The target was a cupin domain-containing protein from Archaeoglobi, and the sequence used may represent one domain of it. The site lay mostly on β-strands, with adjoining loops, and the binder was an antibody Fv. All structures were models and all outcomes were computed from them, so every effect on binding is a prediction, not a measurement.

Target sequence: MRLESLKWEDRGVYRVAKGFELSNDCFTQIVEVKPKKEVKKHYHEKQTEIFVILGGEAIMGIGDKVYSAKTGDVFICRPKERHWVKNYGNEPFRILVFKYNYAENDIFWEE

Starting Fv: VH: EVQLVESGGGLVQPGKSLKLSCEASGFTFSDYSMHWVRQAPGRGLESVAYINYDGSTTKYADAVKGRFTVSRDNAKNLLFLQMNILKSEDTAMYYCARQLSVMDYWGQGTMVTVSS VL: DIQMTQSPSSLPASLGDRVTINCQASQDIGFDLNWYQQKPGKAPKLLIYYAQLLHDGVPSRFSGSGSGRDSSFTISSLESEDIGSYYCQQLKNLPYTFGPGTKLEIK

Modelled complex:
Amino acid sequence: MRLESLKWEDRGVYRVAKGFELSNDCFTQIVEVKPKKEVKKHYHEKQTEIFVILGGEAIMGIGDKVYSAKTGDVFICRPKERHWVKNYGNEPFRILVFKYNYAENDIFWEE
Amino acid sequence: EVQLVESGGGLVQPGKSLKLSCEASGFTFSDYSMHWVRQAPGRGLESVAYINYDGSTTKYADAVKGRFTVSRDNAKNLLFLQMNILKSEDTAMYYCARQLSVMDYWGQGTMVTVSS
Amino acid sequence: DIQMTQSPSSLPASLGDRVTINCQASQDIGFDLNWYQQKPGKAPKLLIYYAQLLHDGVPSRFSGSGSGRDSSFTISSLESEDIGSYYCQQLKNLPYTFGPGTKLEIK
């Protein structure tokens, strides 16, 4: 599977491409946070996410910790952990996201 | 090598004007928001002015609103602070600083002294 | 404007000591906080950003913690080159206000 072959859905500050579906509530996707954009603080009640950084650099907050996220870094975001992403750079910040325990309407914005 | 070099400071009488410059090199100036920060002798740091990367947004400390104007020339890698109606309390070292995500680099400063 | 305070205002310490400086904000600033070191006669230098991240080239004896209204800065083992003034700064809302500073001295 190659990046140039993916079907992207533009969601404003980021775009998303569908990955593999492992079950009804477990799948992967690729997310690109656009240059100079941010994903504001939010959390999930049920969903766990694993983030594998594929490209670019950004500042990520997860719970009480802040990271200078770079290619090859791996993070976990557990249920109820507040998280956000700020891409101050000129390149897309690209993330492979593994989602476990996905549920509809399970995103809660705090900013 | 990242450099920010302030100039234009000096001794000036109250009520007069002075224009500070900050010359940037070693990085893509137009990617960065810029700040003027001052420090009176023996005192702490005080934010003076902010200008975003393309110059479309500016903000000022209350003490300088209406008297100071920040501007930038991205083609020439220059940041400016026009200081009008100077007062003795404006006496300070004036620093420029860059910000991409955070304010990570500061110039060495230029001294402004406002005295009769 | 968001008001920032620091404690202590002056901190005499011995080489090798663990040193902690506290910073308080008048409102919740999340992680939007920097720590700076200023040597006499020099420009401030960024040490910590986003309350917890070490700036490139900063020795690992420096650390930051906290969020919200209360943050702290720690030097795990004081060295002679650490003499100077230390400032916190909030970056939540413009103008990005500074704490009043802490003067660190070797006794």

Numbering is sequential along each chain. Binder residues carry a VH or VL prefix, and residues without one belong to the target. The site comprised strand residues K36, I59, K65, V66, Y67, S68, W84 and K86, and loop residues G63, D64, Y88, G89 and N90.

In the starting model, VL Y50 lay against I59, V66, W84 and K86 and hydrogen-bonded to Y88. VL Q52 hydrogen-bonded to the backbone of D64 and V66, and VL L53 touched I59, V66 and Y67. VL F31 rested on D64 and V66, while VL D32 formed a salt bridge with K86. VH L100 and VH S101 met Y88, and VH D31 made a backbone hydrogen bond with K36 and a hydrogen bond to N90. Each candidate was built on, and compared with, the working design, meaning the best design up to that point.

Bearing the VH D31Y mutation in CDR-H1, the binder was predicted to bind the target less strongly. The aspartate had hydrogen-bonded to K36 and N90, whereas the tyrosine variant could not be placed reliably on the target. A bulky, uncharged ring may have suited this polar spot less well than a short carboxylate.

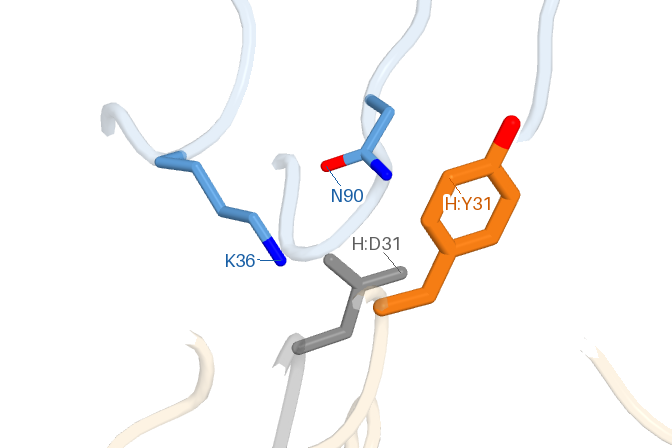
VH D31Y beside K36 and N90, with the old side chain in gray, the new one in orange and target residues in blue. In every panel, a dashed line is a polar contact in that particular model; the discussion ignores those that don't recur across predictions.

Within CDR-L2, the VL Y50D change greatly decreased the predicted affinity. The tyrosine had spanned I59, V66, W84 and K86 and reached Y88, and no dependable binding mode emerged without it. Aspartate could in principle pair with K86, but it was probably too short and too polar to cover the surrounding hydrophobic surface.

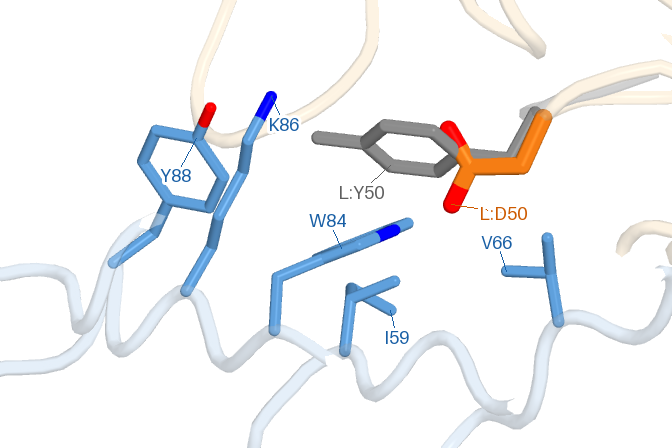
VL Y50D, laid onto the working design's pose, with I59, V66, W84, K86 and Y88.

The CDR-H1 mutation VH D31H sharply weakened modelled binding. The complex became uncertain, leaving no support for the former bonds to K36 and N90. Histidine can hydrogen-bond, but like tyrosine it adds a ring and removes the negative charge, so hydrogen-bonding ability alone seemed insufficient here.

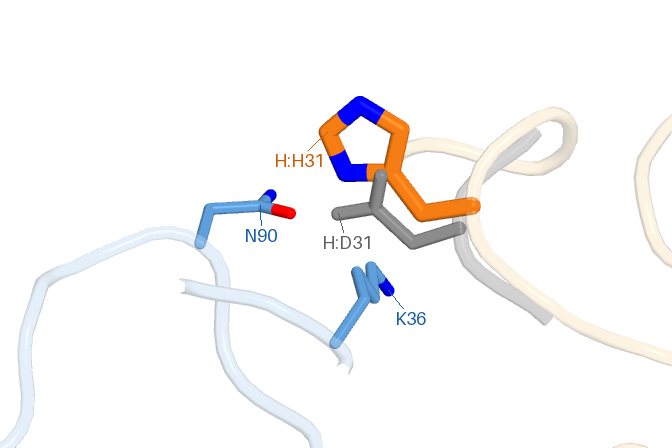
VH D31H, superposed on the working design's pose, with K36 and N90.

With VL Q52L in place in CDR-L2, the binder was predicted to fall far short of the working design. The glutamine had bonded to the backbone of D64 and V66, and the leucine variant found no convincing orientation. Leucine is similar in size but has no side-chain donor or acceptor, which suggested that this stretch of target backbone needed a polar partner.

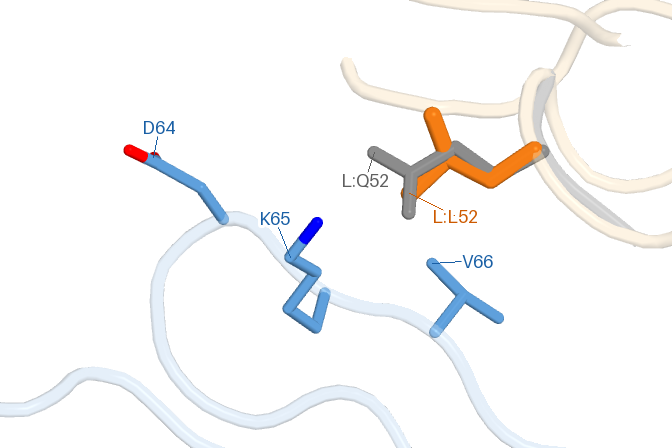
VL Q52L, laid onto the working design's pose, with D64, K65 and V66.

Bearing VH D31G and VL F31T together, the binder was expected to bind much less strongly. Glycine removed the carboxylate near K36 and N90, and threonine replaced the CDR-L1 ring that had covered D64 and V66. The resulting model was too uncertain to assign new contacts, and the loss could not be apportioned between the mutations.

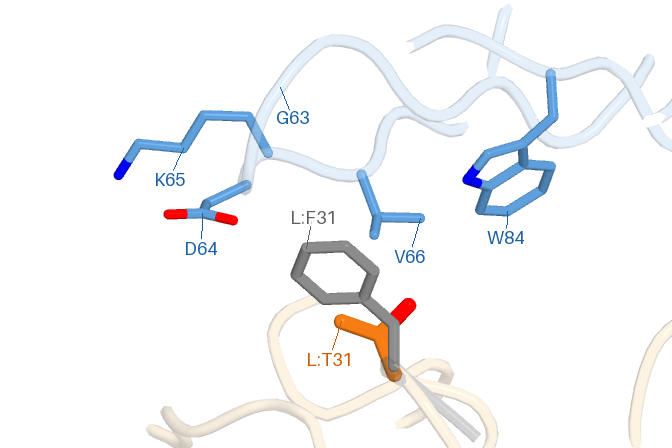
VL F31T with G63, D64, K65, V66 and W84.

Within CDR-H3, the VH S101P change increased the predicted affinity, and this candidate became the working design. Proline lay against Y88, as serine had. Elsewhere, VL Q52 gained packing against V66 and VL Y50 lost its contact with W84. Proline restricts the backbone and stacks well on aromatic rings, so it may have steadied the loop while giving Y88 a more nonpolar neighbor.

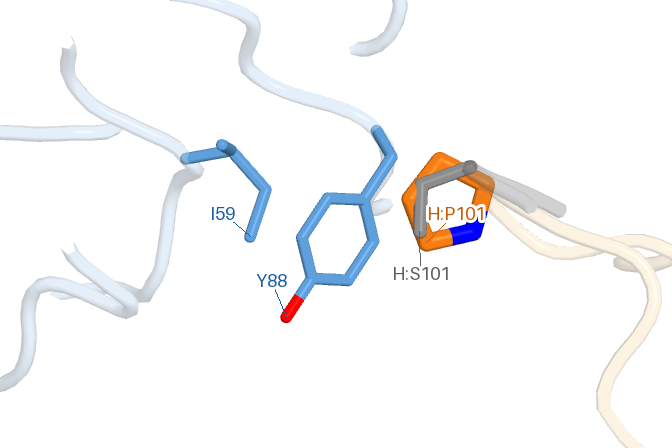
VH S101P with I59 and Y88.

The CDR-L2 mutation VL Y50W markedly weakened computed binding. In the working design the tyrosine sat against I59 and K86, but with tryptophan the Fv had no well-defined placement. Aromatic character was evidently not enough: the wider indole may have fitted poorly, and it lacks the tyrosine hydroxyl.

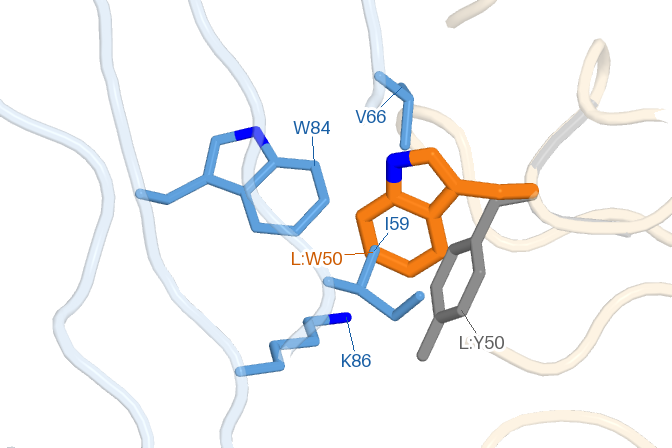
VL Y50W, superposed on the working design's pose, with I59, V66, W84 and K86.

With VL F31Q in place, the binder was predicted to underperform the working design by a wide margin. The phenylalanine had covered D64 and V66, and the glutamine variant yielded no trustworthy complex. This mutation tested the position alone, and suggested that a flexible polar side chain was a poor substitute for a flat hydrophobic face beside V66.

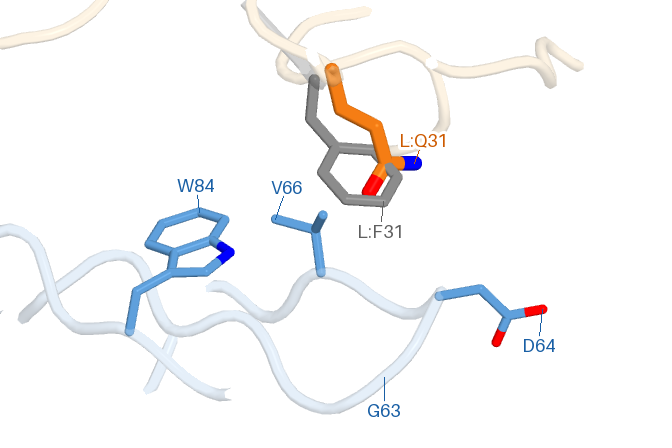
VL F31Q, laid onto the working design's pose, with G63, D64, V66 and W84.

Bearing VH Q99E and VH L100K in CDR-H3, the binder was predicted to bind more strongly, and both mutations were carried forward. VH position 99 made no persistent target contact as either glutamine or glutamate. The lysine leaned on Y88, as leucine had, presumably through its long aliphatic stem. The unchanged contacts did not explain the gain, and neither mutation was tested alone.

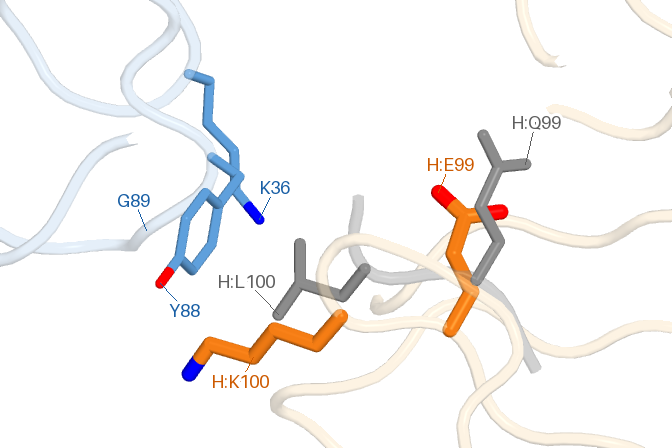
VH L100K and VH Q99E with K36, Y88 and G89.

Within the light chain, the paired VL F31Y and VL L53K changes greatly decreased the modelled affinity. The phenylalanine had by then been touching D64, V66 and W84, and the leucine I59, V66 and Y67. No reliable arrangement was obtained for the variant. Both mutations brought polar groups to a largely hydrophobic patch, a hydroxyl in one case and a charge in the other, and either or both could have been responsible.

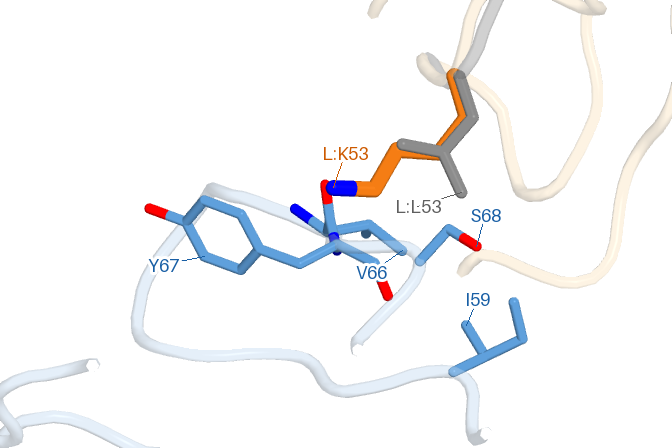
VL L53K, superposed on the working design's pose, with I59, V66, Y67 and S68.

The CDR-L3 mutation VL L91F strengthened predicted binding and was retained in the working design. Neither leucine nor phenylalanine made lasting contact with the target, so the contacts offered no explanation. The larger ring might have acted indirectly, by filling space within the Fv and supporting the binding loops.

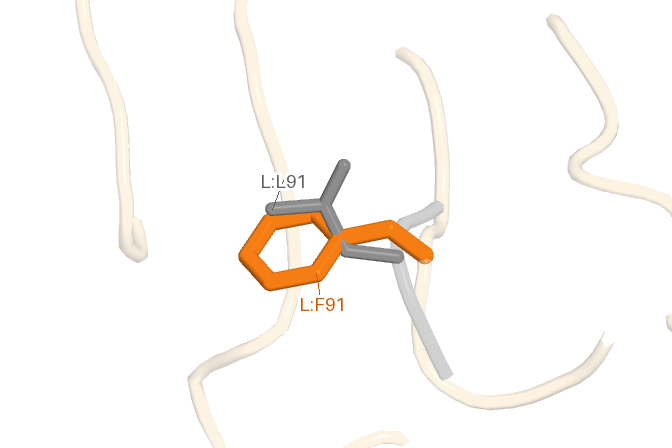
VL L91F, with no target residue close enough to be drawn.

With VL Y50N and VL L53F in place, the binder was expected to fare much worse than the working design. There, the tyrosine had lain over I59, V66 and W84, and the leucine along V66, Y67 and S68. The variant's position on the target was unresolved. Given the earlier VL Y50 replacements, losing the tyrosine may have been enough, so this candidate said little about phenylalanine at VL position 53.

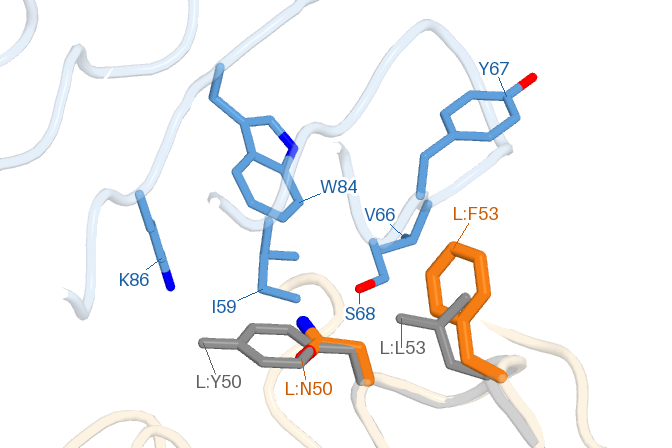
VL L53F and VL Y50N, laid onto the working design's pose, with I59, V66, Y67, S68, W84 and K86.

Bearing the VL D32V mutation in CDR-L1, the binder was predicted to bind less strongly. The salt bridge to K86 disappeared, and valine made no sustained contact in its place. Removing the counter-charge to this lysine was the likely cause, although the penalty was smaller than for replacing the neighboring VL F31.

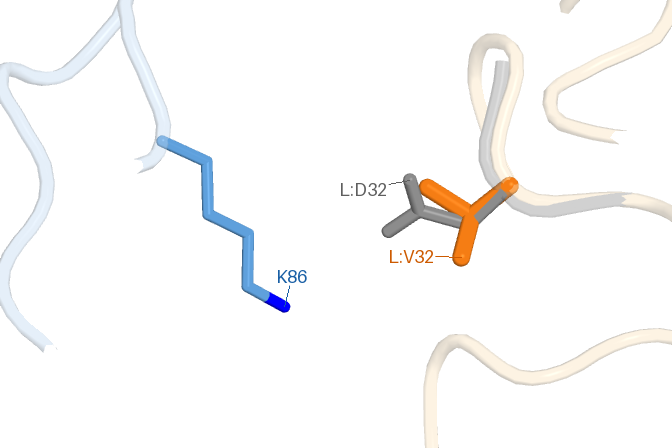
VL D32V with K86.

Within CDR-L2, the VL Y50K change steeply decreased the computed affinity. Tyrosine had covered I59, V66 and W84, whereas the lysine variant gave no credible binding mode. Lysine has length but no flat face, and would bring a positive charge near K86. Together with the aspartate, tryptophan and asparagine results, this pointed to a close fit for the shape and chemistry of tyrosine.

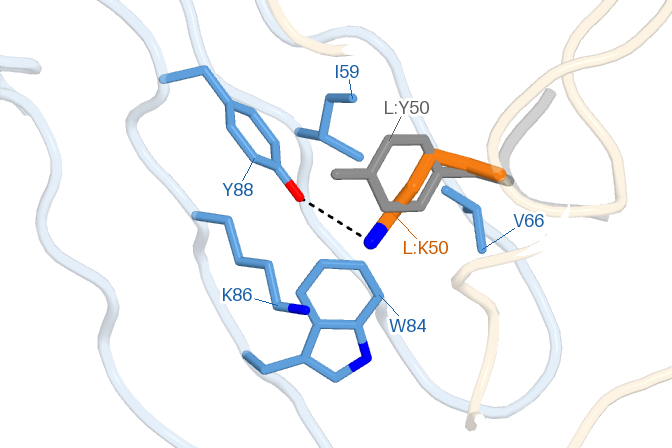
VL Y50K with I59, V66, W84, K86 and Y88.

The framework mutation VL Y49R weakened predicted binding. Tyrosine and arginine each only grazed I59 and S68, but nearby VL Q52 lost its packing against K65. The effect may therefore have been indirect, with the tyrosine helping to hold CDR-L2 in position.

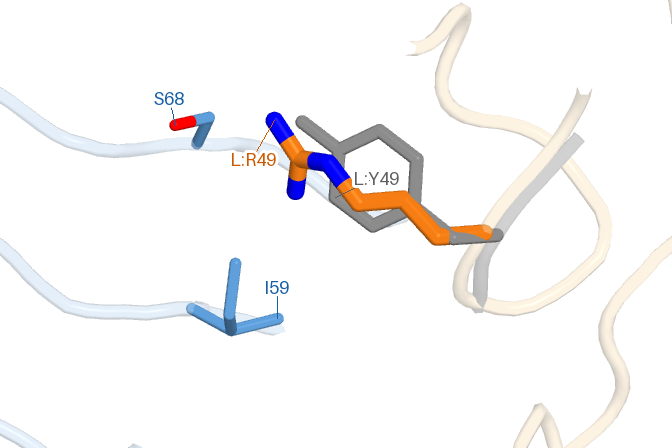
VL Y49R with I59 and S68.

With VH S33D and VL L33V in place, the binder was predicted to outbind the working design, and both mutations were kept. Neither position, in CDR-H1 and CDR-L1 respectively, engaged the target consistently before or after the change. VH P101, however, gained a contact with I59. A small adjustment of the loops could have accounted for this, but the gain could not be assigned to either mutation.

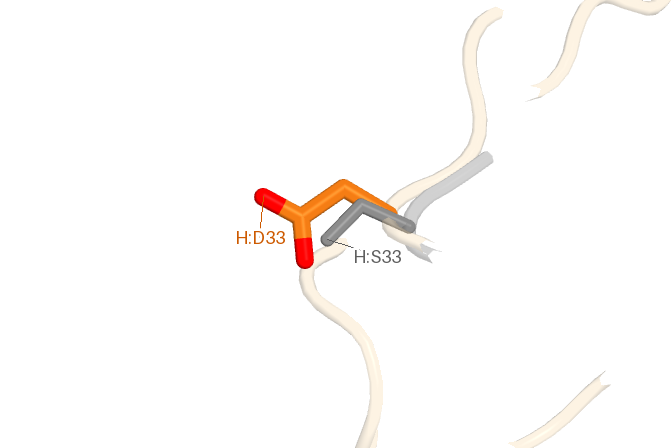
VH S33D, with no target residue close enough to be drawn.

That candidate was the best design overall. It carried VH S33D, Q99E, L100K and S101P and VL L33V and L91F, had a confidently modelled interface, and was predicted to bind far better than the starting Fv.

Final Fv: VH: EVQLVESGGGLVQPGKSLKLSCEASGFTFSDYDMHWVRQAPGRGLESVAYINYDGSTTKYADAVKGRFTVSRDNAKNLLFLQMNILKSEDTAMYYCAREKPVMDYWGQGTMVTVSS VL: DIQMTQSPSSLPASLGDRVTINCQASQDIGFDVNWYQQKPGKAPKLLIYYAQLLHDGVPSRFSGSGSGRDSSFTISSLESEDIGSYYCQQFKNLPYTFGPGTKLEIK

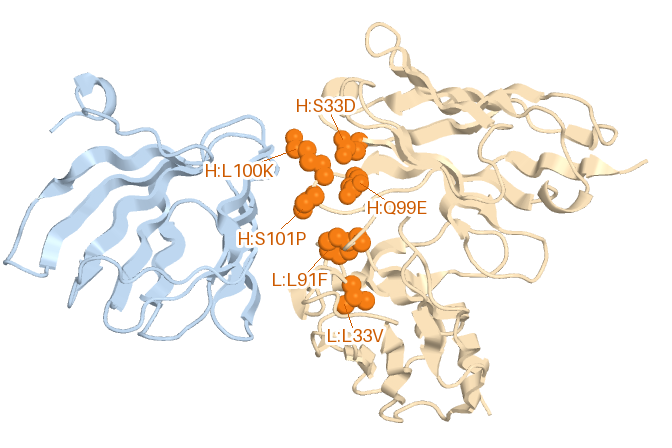
The final complex, with the target in pale blue, the binder in pale orange and side chains that differ from the start as orange spheres.

Taken together, the predictions favored a light-chain core covering the hydrophobic surface around I59, V66 and W84. They favored tyrosine at VL 50, phenylalanine at VL 31 beside D64 and V66, and the glutamine amide at VL 52 for the backbone of D64 and V66. VL L53 stayed against V66 and Y67, although it was never varied alone. Aspartate was preferred at VL 32, opposite K86, and at VH 31, next to N90. In CDR-H3, the models favored proline at VH 101 against Y88 and I59, and accommodated lysine at VH 100, alongside glutamate at VH 99, as a further partner for Y88.

The predictions argued against smaller, charged or bulkier replacements for VL Y50, a polar substitute for VL F31, a nonpolar one for VL Q52, rings at VH 31, loss of the K86 salt bridge, and arginine at VL 49. The modelled gains came from CDR-H3 and from positions with no steady target contact, such as VL 91, while the light-chain contact residues were left intact.